# Reading a nanobody interface on a FeoA-like domain, one variant at a time

The target is the ferrous iron transporter FeoA-like domain-containing protein from Bacillaceae.

Target sequence: MKLNLAQCRVGEKVRVKSLHMNENKQRRLMDMGLLPGTVLEVSRIAPFGDPMAIKVRGFQMSFRKKEAEEILVEFVK

Starting nanobody (the binder): QVQLVETGGGLVQAGGSLRLSCAASGRTFSIDSMAWFRQAPGTEREFVALIFRDGKTDYADSVKGRFVISRDNDKNMAYLQMNSLKSEDTAIYYCGALRSDSVGFYTMQRGYDYWGQGTQVTVSS

Computed backbone of the complex, before any changes:
Amino acid sequence: MKLNLAQCRVGEKVRVKSLHMNENKQRRLMDMGLLPGTVLEVSRIAPFGDPMAIKVRGFQMSFRKKEAEEILVEFVK
Amino acid sequence: QVQLVETGGGLVQAGGSLRLSCAASGRTFSIDSMAWFRQAPGTEREFVALIFRDGKTDYADSVKGRFVISRDNDKNMAYLQMNSLKSEDTAIYYCGALRSDSVGFYTMQRGYDYWGQGTQVTVSS
């Protein structure tokens, strides 16, 4: 079952499985520390799910809903 | 290149209102996100509000419900309507613009490619 970041709720912790946006955007996110294996927590979701924010290692990143749909994740137990 | 110019700052009593404007010029077709940040003396520039080309918005918790961001894509303008101003809102306000090919850092200073010179807002008691 495939889970993407846009399907997550505030407070959920997930691990990045893969990034499916274009290579330029993937590289930018990976350079900023969002890699396969990275654990993140959903910290805020704006109305209608767009944009949303996550915490990674104490800093915040934000995503448009379409961008979050391109990040596959799995729940951290 | 994009140039940004802020206007509308000034001195206002607590509880009052101000409207800031940010005019963008140059290669404005490449701009997706426009945002307002602010900086008080001795602090880092902090996120206030953003607006995407499609009208979606986000706000810092400290201003939600009091500030309203808007934009006019035809005029390449962004506006910040600031209501119910508090002394804590005193800062230099900066307009930022982000190119359409960015991702991930919409609420952080380092996520923005272009900045204006800033406009001072001072809220007196």

Nothing here was measured in a laboratory: the structures, the contacts and the effects on binding are all computational predictions.

## The middle of CDR3: V103, G104 and Y106

Q: What happens when two neighbours in the binder's CDR3 loop change together, V103H + G104A?

A: The modelled interface deteriorates sharply against the starting design. There, binder V103 packs against target K25, L29, F63 and E67, while G104 shares a backbone-to-backbone hydrogen bond with target S62. Neither new residue can be placed reliably, so no replacement contacts can be read. A likely factor is that histidine is more polar than valine and suits the greasy L29 and F63 less well, but the two swaps are not separated.

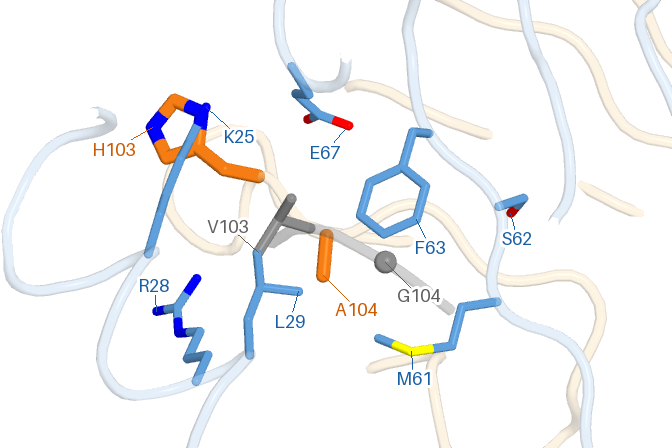
Close-up of V103H + G104A laid onto the earlier design's pose, with old side chains gray, new ones orange and target residues, including K25, L29, S62, F63 and E67, blue. Only one of the repeated predictions is pictured each time, with dashes for its possible hydrogen bonds; the text counts only contacts that most of the models share.

Q: And if V103H is paired with Y106N, a little further along CDR3?

A: This is a much poorer predicted binder, and the starting design remains the best design so far. Binder Y106 normally lies over target S62, F63, R64 and E67, with a hydrogen bond to E67 and another from its own backbone to S62. The model gives no trustworthy position for H103 or N106. Asparagine is small and has no aromatic ring, so it probably cannot cover the same surface.

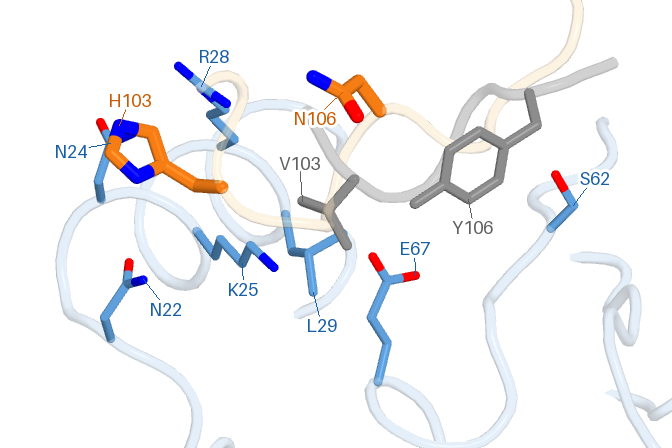
Close-up of V103H + Y106N laid onto the earlier design's pose, with target residues including K25, L29, S62 and E67.

## D58 in CDR2, and more of CDR3

Q: How does D58L in CDR2 fare alongside R110V, late in CDR3?

A: It comes out behind in the prediction. Binder D58 forms a salt bridge with target R44 and packs on P51; L58 keeps only the P51 contact. R110 has no steady contact to lose, and V110 merely grazes target M32. Elsewhere, Y106 loses its backbone hydrogen bond to S62 and its packing on F63, and binder K64 now sits near R44, positive beside positive. The missing negative charge at position 58 is a plausible reason for the decline.

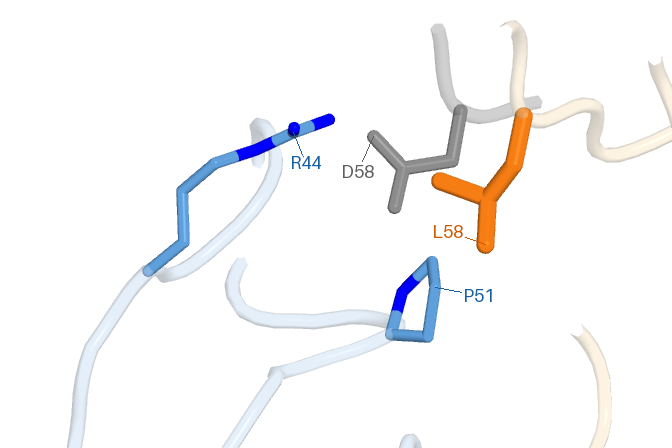
Close-up of D58L with target residues R44 and P51.

Q: Can a lysine stand in for the tyrosine, in Y106K + M108E?

A: The pair is predicted to impair binding. K106 does find a salt bridge with target E67 and still touches S62, but the packing on F63 and R64 is gone, as is the backbone hydrogen bond to S62. G104 loses its bond to S62 too. There are gains: E108 packs on target F59, and the side chain of T107 bonds to the backbone of Q60 and M61. They do not make up the difference, perhaps because lysine brings a charge but no aromatic face.

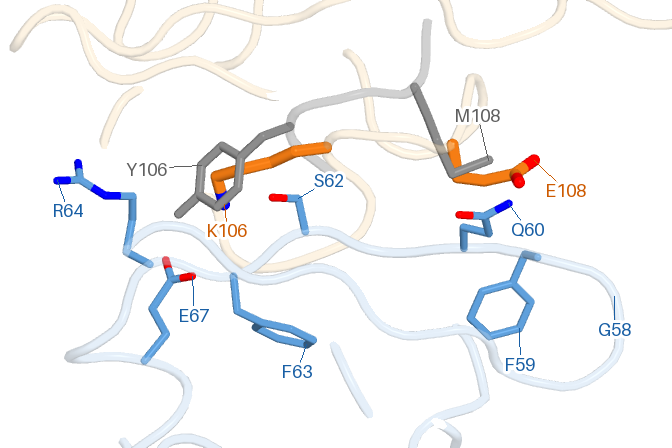
Close-up of Y106K + M108E with target residues including F59, Q60, S62, F63, R64 and E67.

Q: What about a small, greasy residue at the same place, Y106V, joined by D101S near the start of CDR3?

A: Predicted affinity falls a long way. D101 only brushes target K25 and R28 in the best design so far, so the heavier contacts at stake are those of Y106. Neither V106 nor S101 settles into a dependable position. Valine is much smaller than tyrosine and cannot hydrogen-bond through its side chain, which may explain part of the drop.

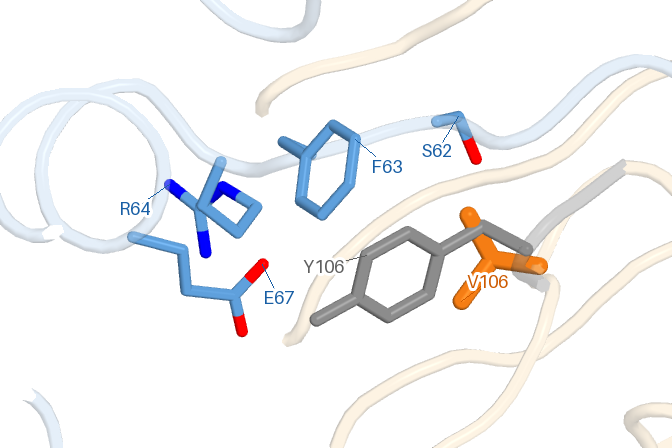
Close-up of Y106V laid onto the earlier design's pose, with target residues S62, F63, R64 and E67.

Q: Does a larger aliphatic residue do any better, in Y106L + D58I?

A: No; the modelled interface is far weaker than that of the best design so far. Two anchors are altered at once: the salt bridge from binder D58 to target R44, and the broad contact of Y106 with S62, F63, R64 and E67. The new side chains have no reliable placement. Both swaps remove polar groups that were paired with the target, a reasonable but unproven explanation.

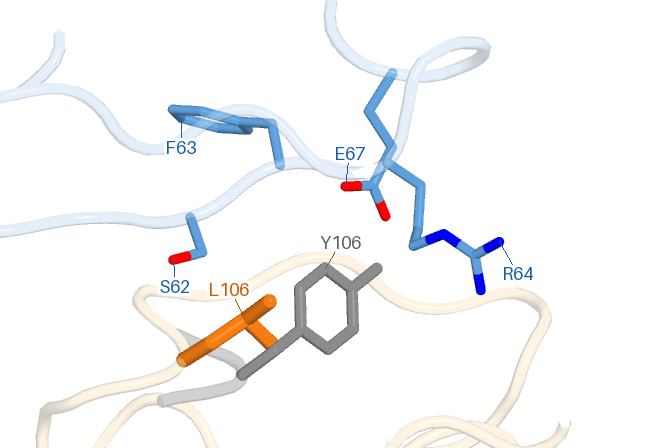
Close-up of Y106L with target residues S62, F63, R64 and E67.

Q: What if the residue at 106 is long and flexible, and 104 gains a side chain, as in Y106M + G104H?

A: The variant is expected to reduce affinity. The whole pose shifts. M106 now packs on target M32 instead of the S62 to E67 surface, while H104 takes up a hydrogen bond and packing with E67. K56 moves onto P51, M108 onto F59, and the T107 side chain bonds to the backbone of Q60. New contacts are plentiful, then, but the original S62 hydrogen bonds of G104 and Y106 are lost, which may matter more.

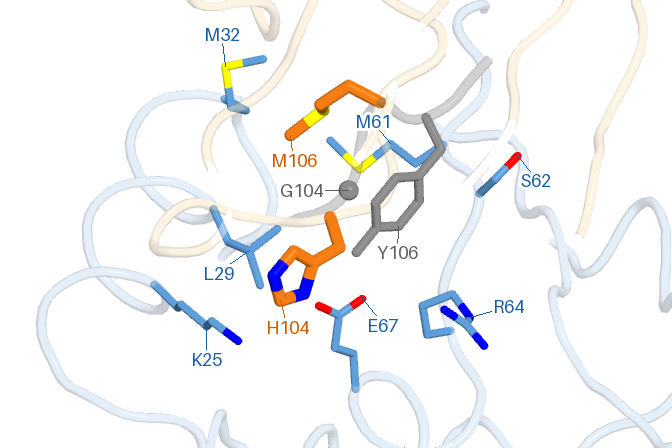
Close-up of Y106M + G104H with target residues including L29, M32, S62, R64 and E67.

Q: How does V103H behave with a different partner, R110M?

A: It is again a far poorer predicted binder. Binder R110 makes no steady contact with the target, so the obvious loss is V103's packing on K25, L29, F63 and E67. H103 has no dependable position here either. Histidine's polarity remains a fair suspect, though V103H has never been tried alone.

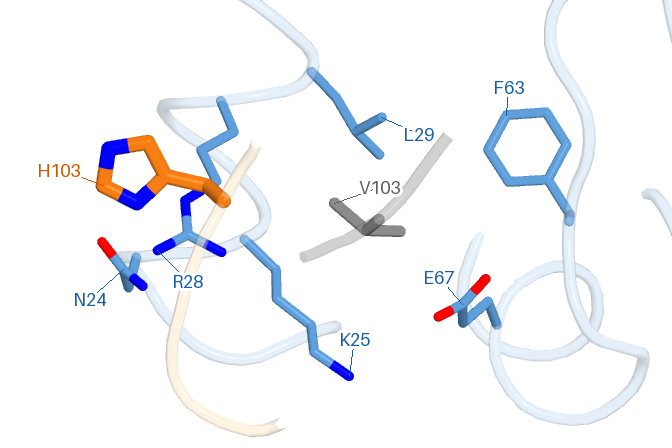
Close-up of V103H laid onto the earlier design's pose, with target residues including K25, L29, F63 and E67.

## CDR2 position 56 and late CDR3

Q: What do K56I in CDR2 and M108E in CDR3 do together?

A: The modelled interface improves, and both swaps are carried forward. In the starting design, binder K56 lies close to target R64, two positive charges side by side. I56 packs on D50 and R64 instead. E108 only grazes Q60, just as M108 did, so relief of the repulsion at position 56 is the likelier source of the gain. Binder D54 also moves away from target D50, another pair of like charges, although binder K64 now sits close to R44.

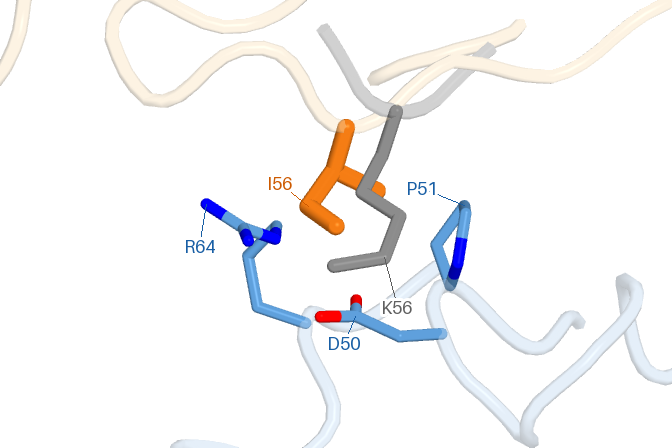
Close-up of K56I with target residues D50, P51 and R64.

Q: With I56 in place, what follows from I56S + T107E?

A: This variant comes out behind the best design so far. S56 merely skims target D50 and R64, where I56 packs on both. E107 gains a salt bridge with R44, and binder K64 is no longer crowded against that arginine. Those look like improvements on paper, so the small serine's weaker packing is the more natural suspect.

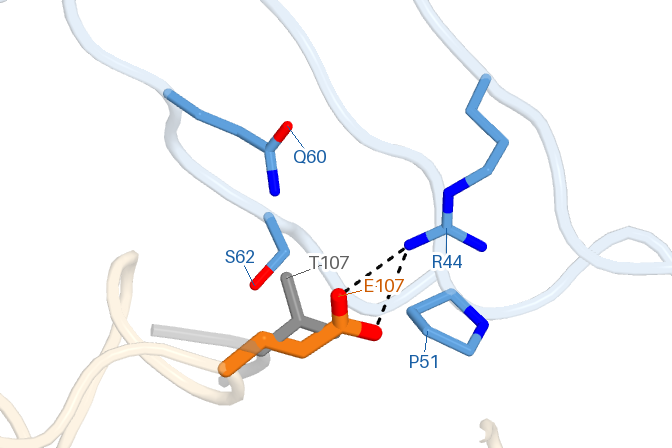
Close-up of T107E with target residues R44, P51, Q60 and S62.

## From CDR1 to the aspartates of CDR2

Q: What changes with S33T in CDR1 and S100P early in CDR3?

A: The pair is predicted to improve binding, and both swaps stay in the design. The contacts explain little of this. Position 33 has no steady contact before or after, and position 100 only grazes target K25 either way. The one visible gain is next door, where binder D101 picks up a hydrogen bond to N24. Proline is a rigid residue and may help to hold the loop, but that is a guess.

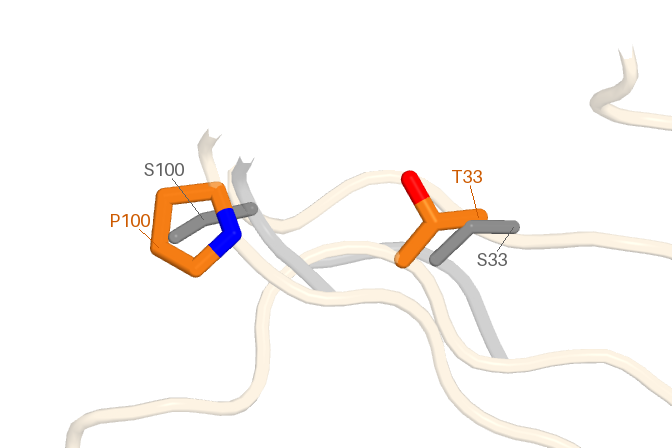
Close-up of S33T + S100P, with no target residue close enough to be drawn.

Q: How do two conservative swaps fare, D54N in CDR2 and F105Y in CDR3?

A: They give a poorer predicted binder. D54 forms a salt bridge with target R64, and N54 only brushes it. Y105 keeps the packing on M32 but loses F59, and D101 gives up its hydrogen bond to N24. V103 adds contact with E67, without rescuing the result. Asparagine has nearly the shape of aspartate but no charge, which probably accounts for some of the loss.

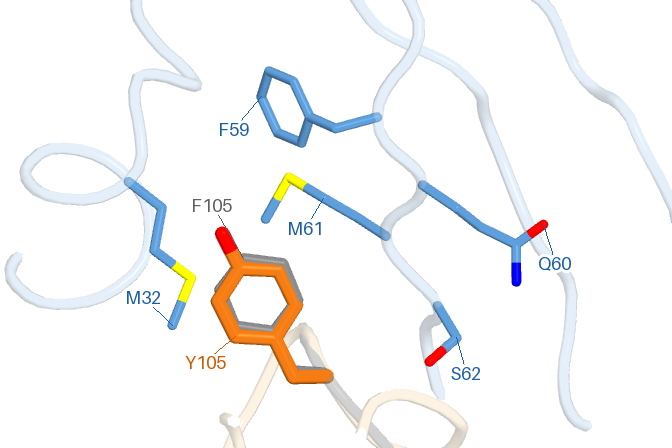
Close-up of F105Y with target residues including M32, F59 and M61.

Q: What if both CDR2 aspartates are replaced, in D54Y + D58K?

A: Predicted affinity collapses. The best design so far uses these two residues for salt bridges, D54 with target R64 and D58 with R44. Neither replacement can be positioned with confidence. Lysine would put a positive charge where the target already has one, a likely source of trouble at position 58.

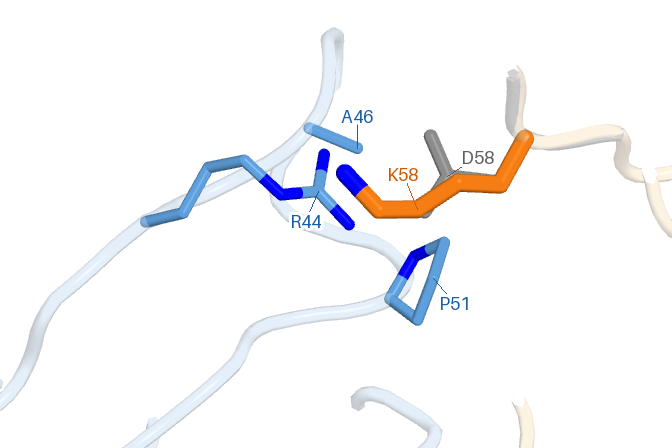
Close-up of D58K laid onto the earlier design's pose, with target residues R44, A46 and P51.

## Along CDR3, with a return to position 56

Q: What does D101H do in company with Y106K?

A: The modelled interface is badly weakened. D101 now bonds to target N24, and its backbone bonds to R28; Y106 still covers S62, F63, R64 and E67. No dependable contacts can be read for H101 or K106. As with the earlier lysine, the missing aromatic ring may be part of the cause, but D101H could contribute as well.

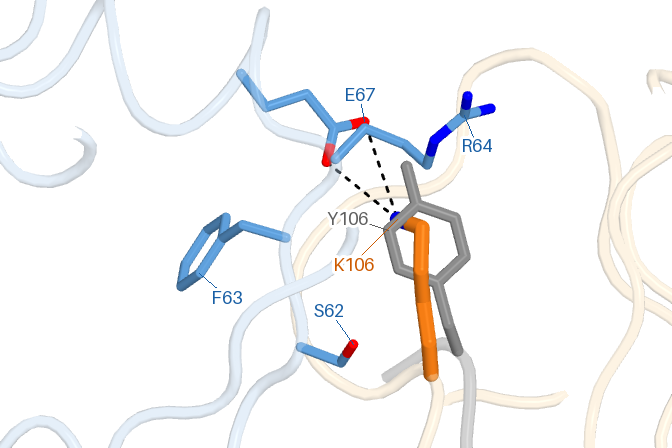
Close-up of Y106K with target residues S62, F63, R64 and E67.

Q: Would a charge at 56 and a bulkier residue at 103 help, in I56D + V103I?

A: The prediction says not: this variant falls behind. D56 makes a salt bridge with target R64 but also sits near D50, negative beside negative, which may cancel the benefit. I103 keeps V103's packing on K25, R28, L29 and F63 and adds E67, so its own contacts look sound. D101, however, loses its hydrogen bond to N24.

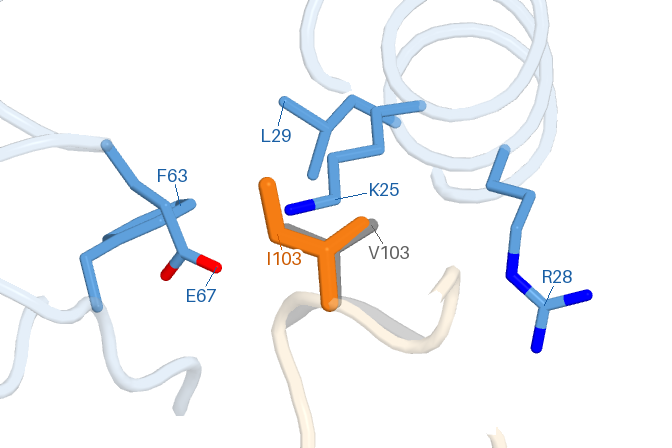
Close-up of V103I with target residues K25, R28, L29, F63 and E67.

Q: What comes of S102D + T107F, two swaps on either side of the central CDR3 residues?

A: The variant comes out ahead in the prediction, and both swaps are kept. S102 barely met the target, whereas D102 forms a salt bridge with R28. F107 packs on P51 and S62, where T107 had only faint contacts. D101 adds a hydrogen bond to N22, and V103's backbone bonds to R28, though V103 gives up its packing on F63. A negative charge facing an arginine is an easy match to understand, but the share of each swap is unknown.

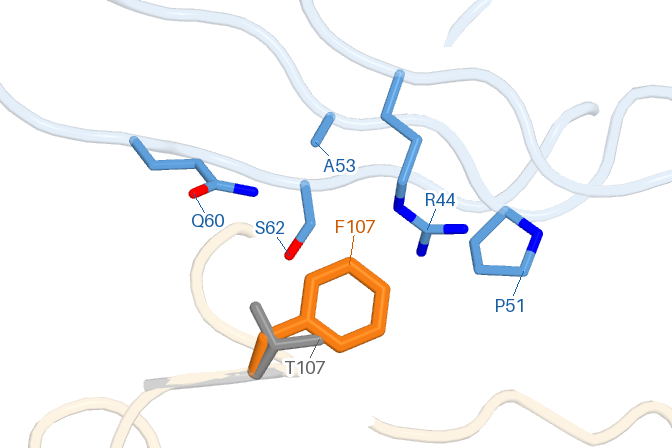
Close-up of T107F with target residues R44, P51, A53, Q60 and S62.

Q: What if position 102 returns to serine while 103 loses its side chain, in D102S + V103G?

A: The drop in predicted binding is large. S102 has only a backbone hydrogen bond to target R28 in place of the salt bridge. G103 keeps its backbone bond to R28 but none of V103's packing on K25, L29 and E67. D101 also loses its hydrogen bonds to N22 and N24. Glycine has no side chain to fill the space, which fits the result, as does the lost charge.

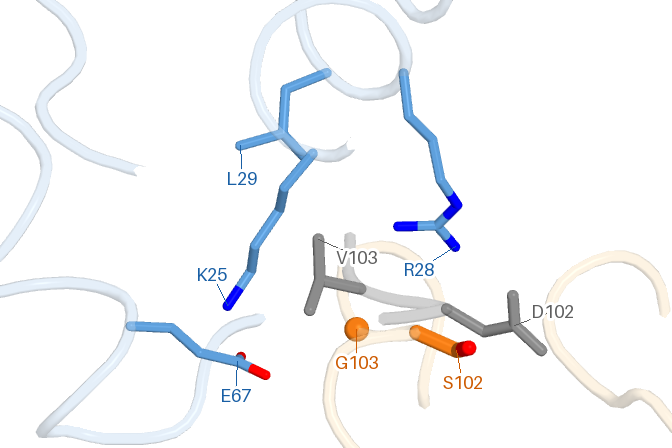
Close-up of V103G + D102S with target residues K25, R28, L29 and E67.

Q: Finally, how do two close relatives do, V103I + Y106F?

A: Far worse than the best design so far, according to the model. F106 keeps its backbone bond to target S62 and packs on P51, S62, F63 and R64, but contact with E67 disappears, along with the hydrogen bond there. Phenylalanine lacks tyrosine's hydroxyl, which probably explains that loss. I103 still packs on K25, L29 and E67, yet its backbone bond to R28 is gone, and D101 again lets go of N22 and N24. New backbone bonds from binder Y59 to R44 and from F105 to S62 do not compensate.

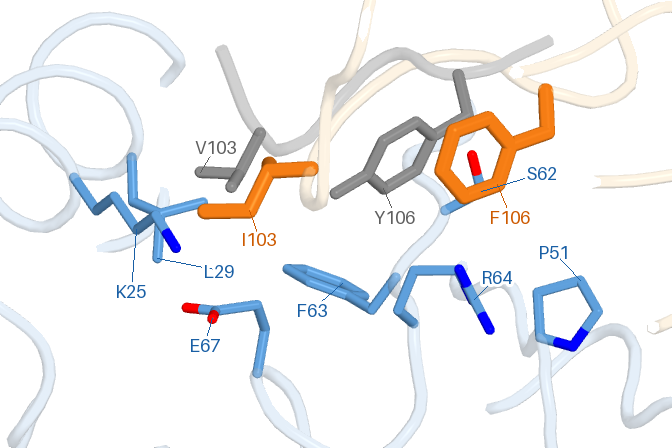
Close-up of Y106F + V103I with target residues including K25, L29, S62, F63, R64 and E67.

## The whole interface

The best design overall carries S33T, K56I, S100P, S102D, T107F and M108E, and is predicted to bind far better than the starting nanobody.

Final nanobody: QVQLVETGGGLVQAGGSLRLSCAASGRTFSIDTMAWFRQAPGTEREFVALIFRDGITDYADSVKGRFVISRDNDKNMAYLQMNSLKSEDTAIYYCGALRPDDVGFYFEQRGYDYWGQGTQVTVSS

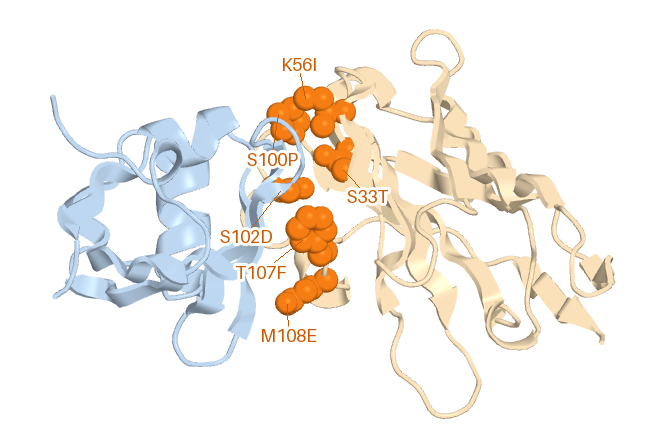
The whole final complex, with the target pale blue, the binder pale orange and the side chains that differ from the start shown as orange spheres.

## What this target wants from a binder

The predictions favor negative charge opposite the target's arginines: D54 for R64, D58 for R44 and D102 for R28. Every replacement tried at 54 and 58 did worse, though always with a second swap. Position 56 sits between target D50 and R64, and there a greasy isoleucine is favored over lysine, serine or aspartate.

In CDR3, the predictions favor tyrosine at 106, where ring and hydroxyl together serve S62, F63, R64 and E67. Asparagine, lysine, valine, leucine, methionine and phenylalanine all fell short, each alongside another change. Valine is the safest choice at 103, since histidine, glycine and even isoleucine came with losses. G104 is best left alone for its bond to S62, and F105 for its packing on M32 and F59. An aromatic residue at 107 looks useful over P51. D101 is worth keeping for N22 and N24.

What to avoid is positive charge near R44 or R64, negative charge near D50, and shrinking the side chains at 103 and 106. The benefit of S33T + S100P remains unexplained by contacts, and because swaps always came in pairs, each of these lessons is a lead rather than a proof.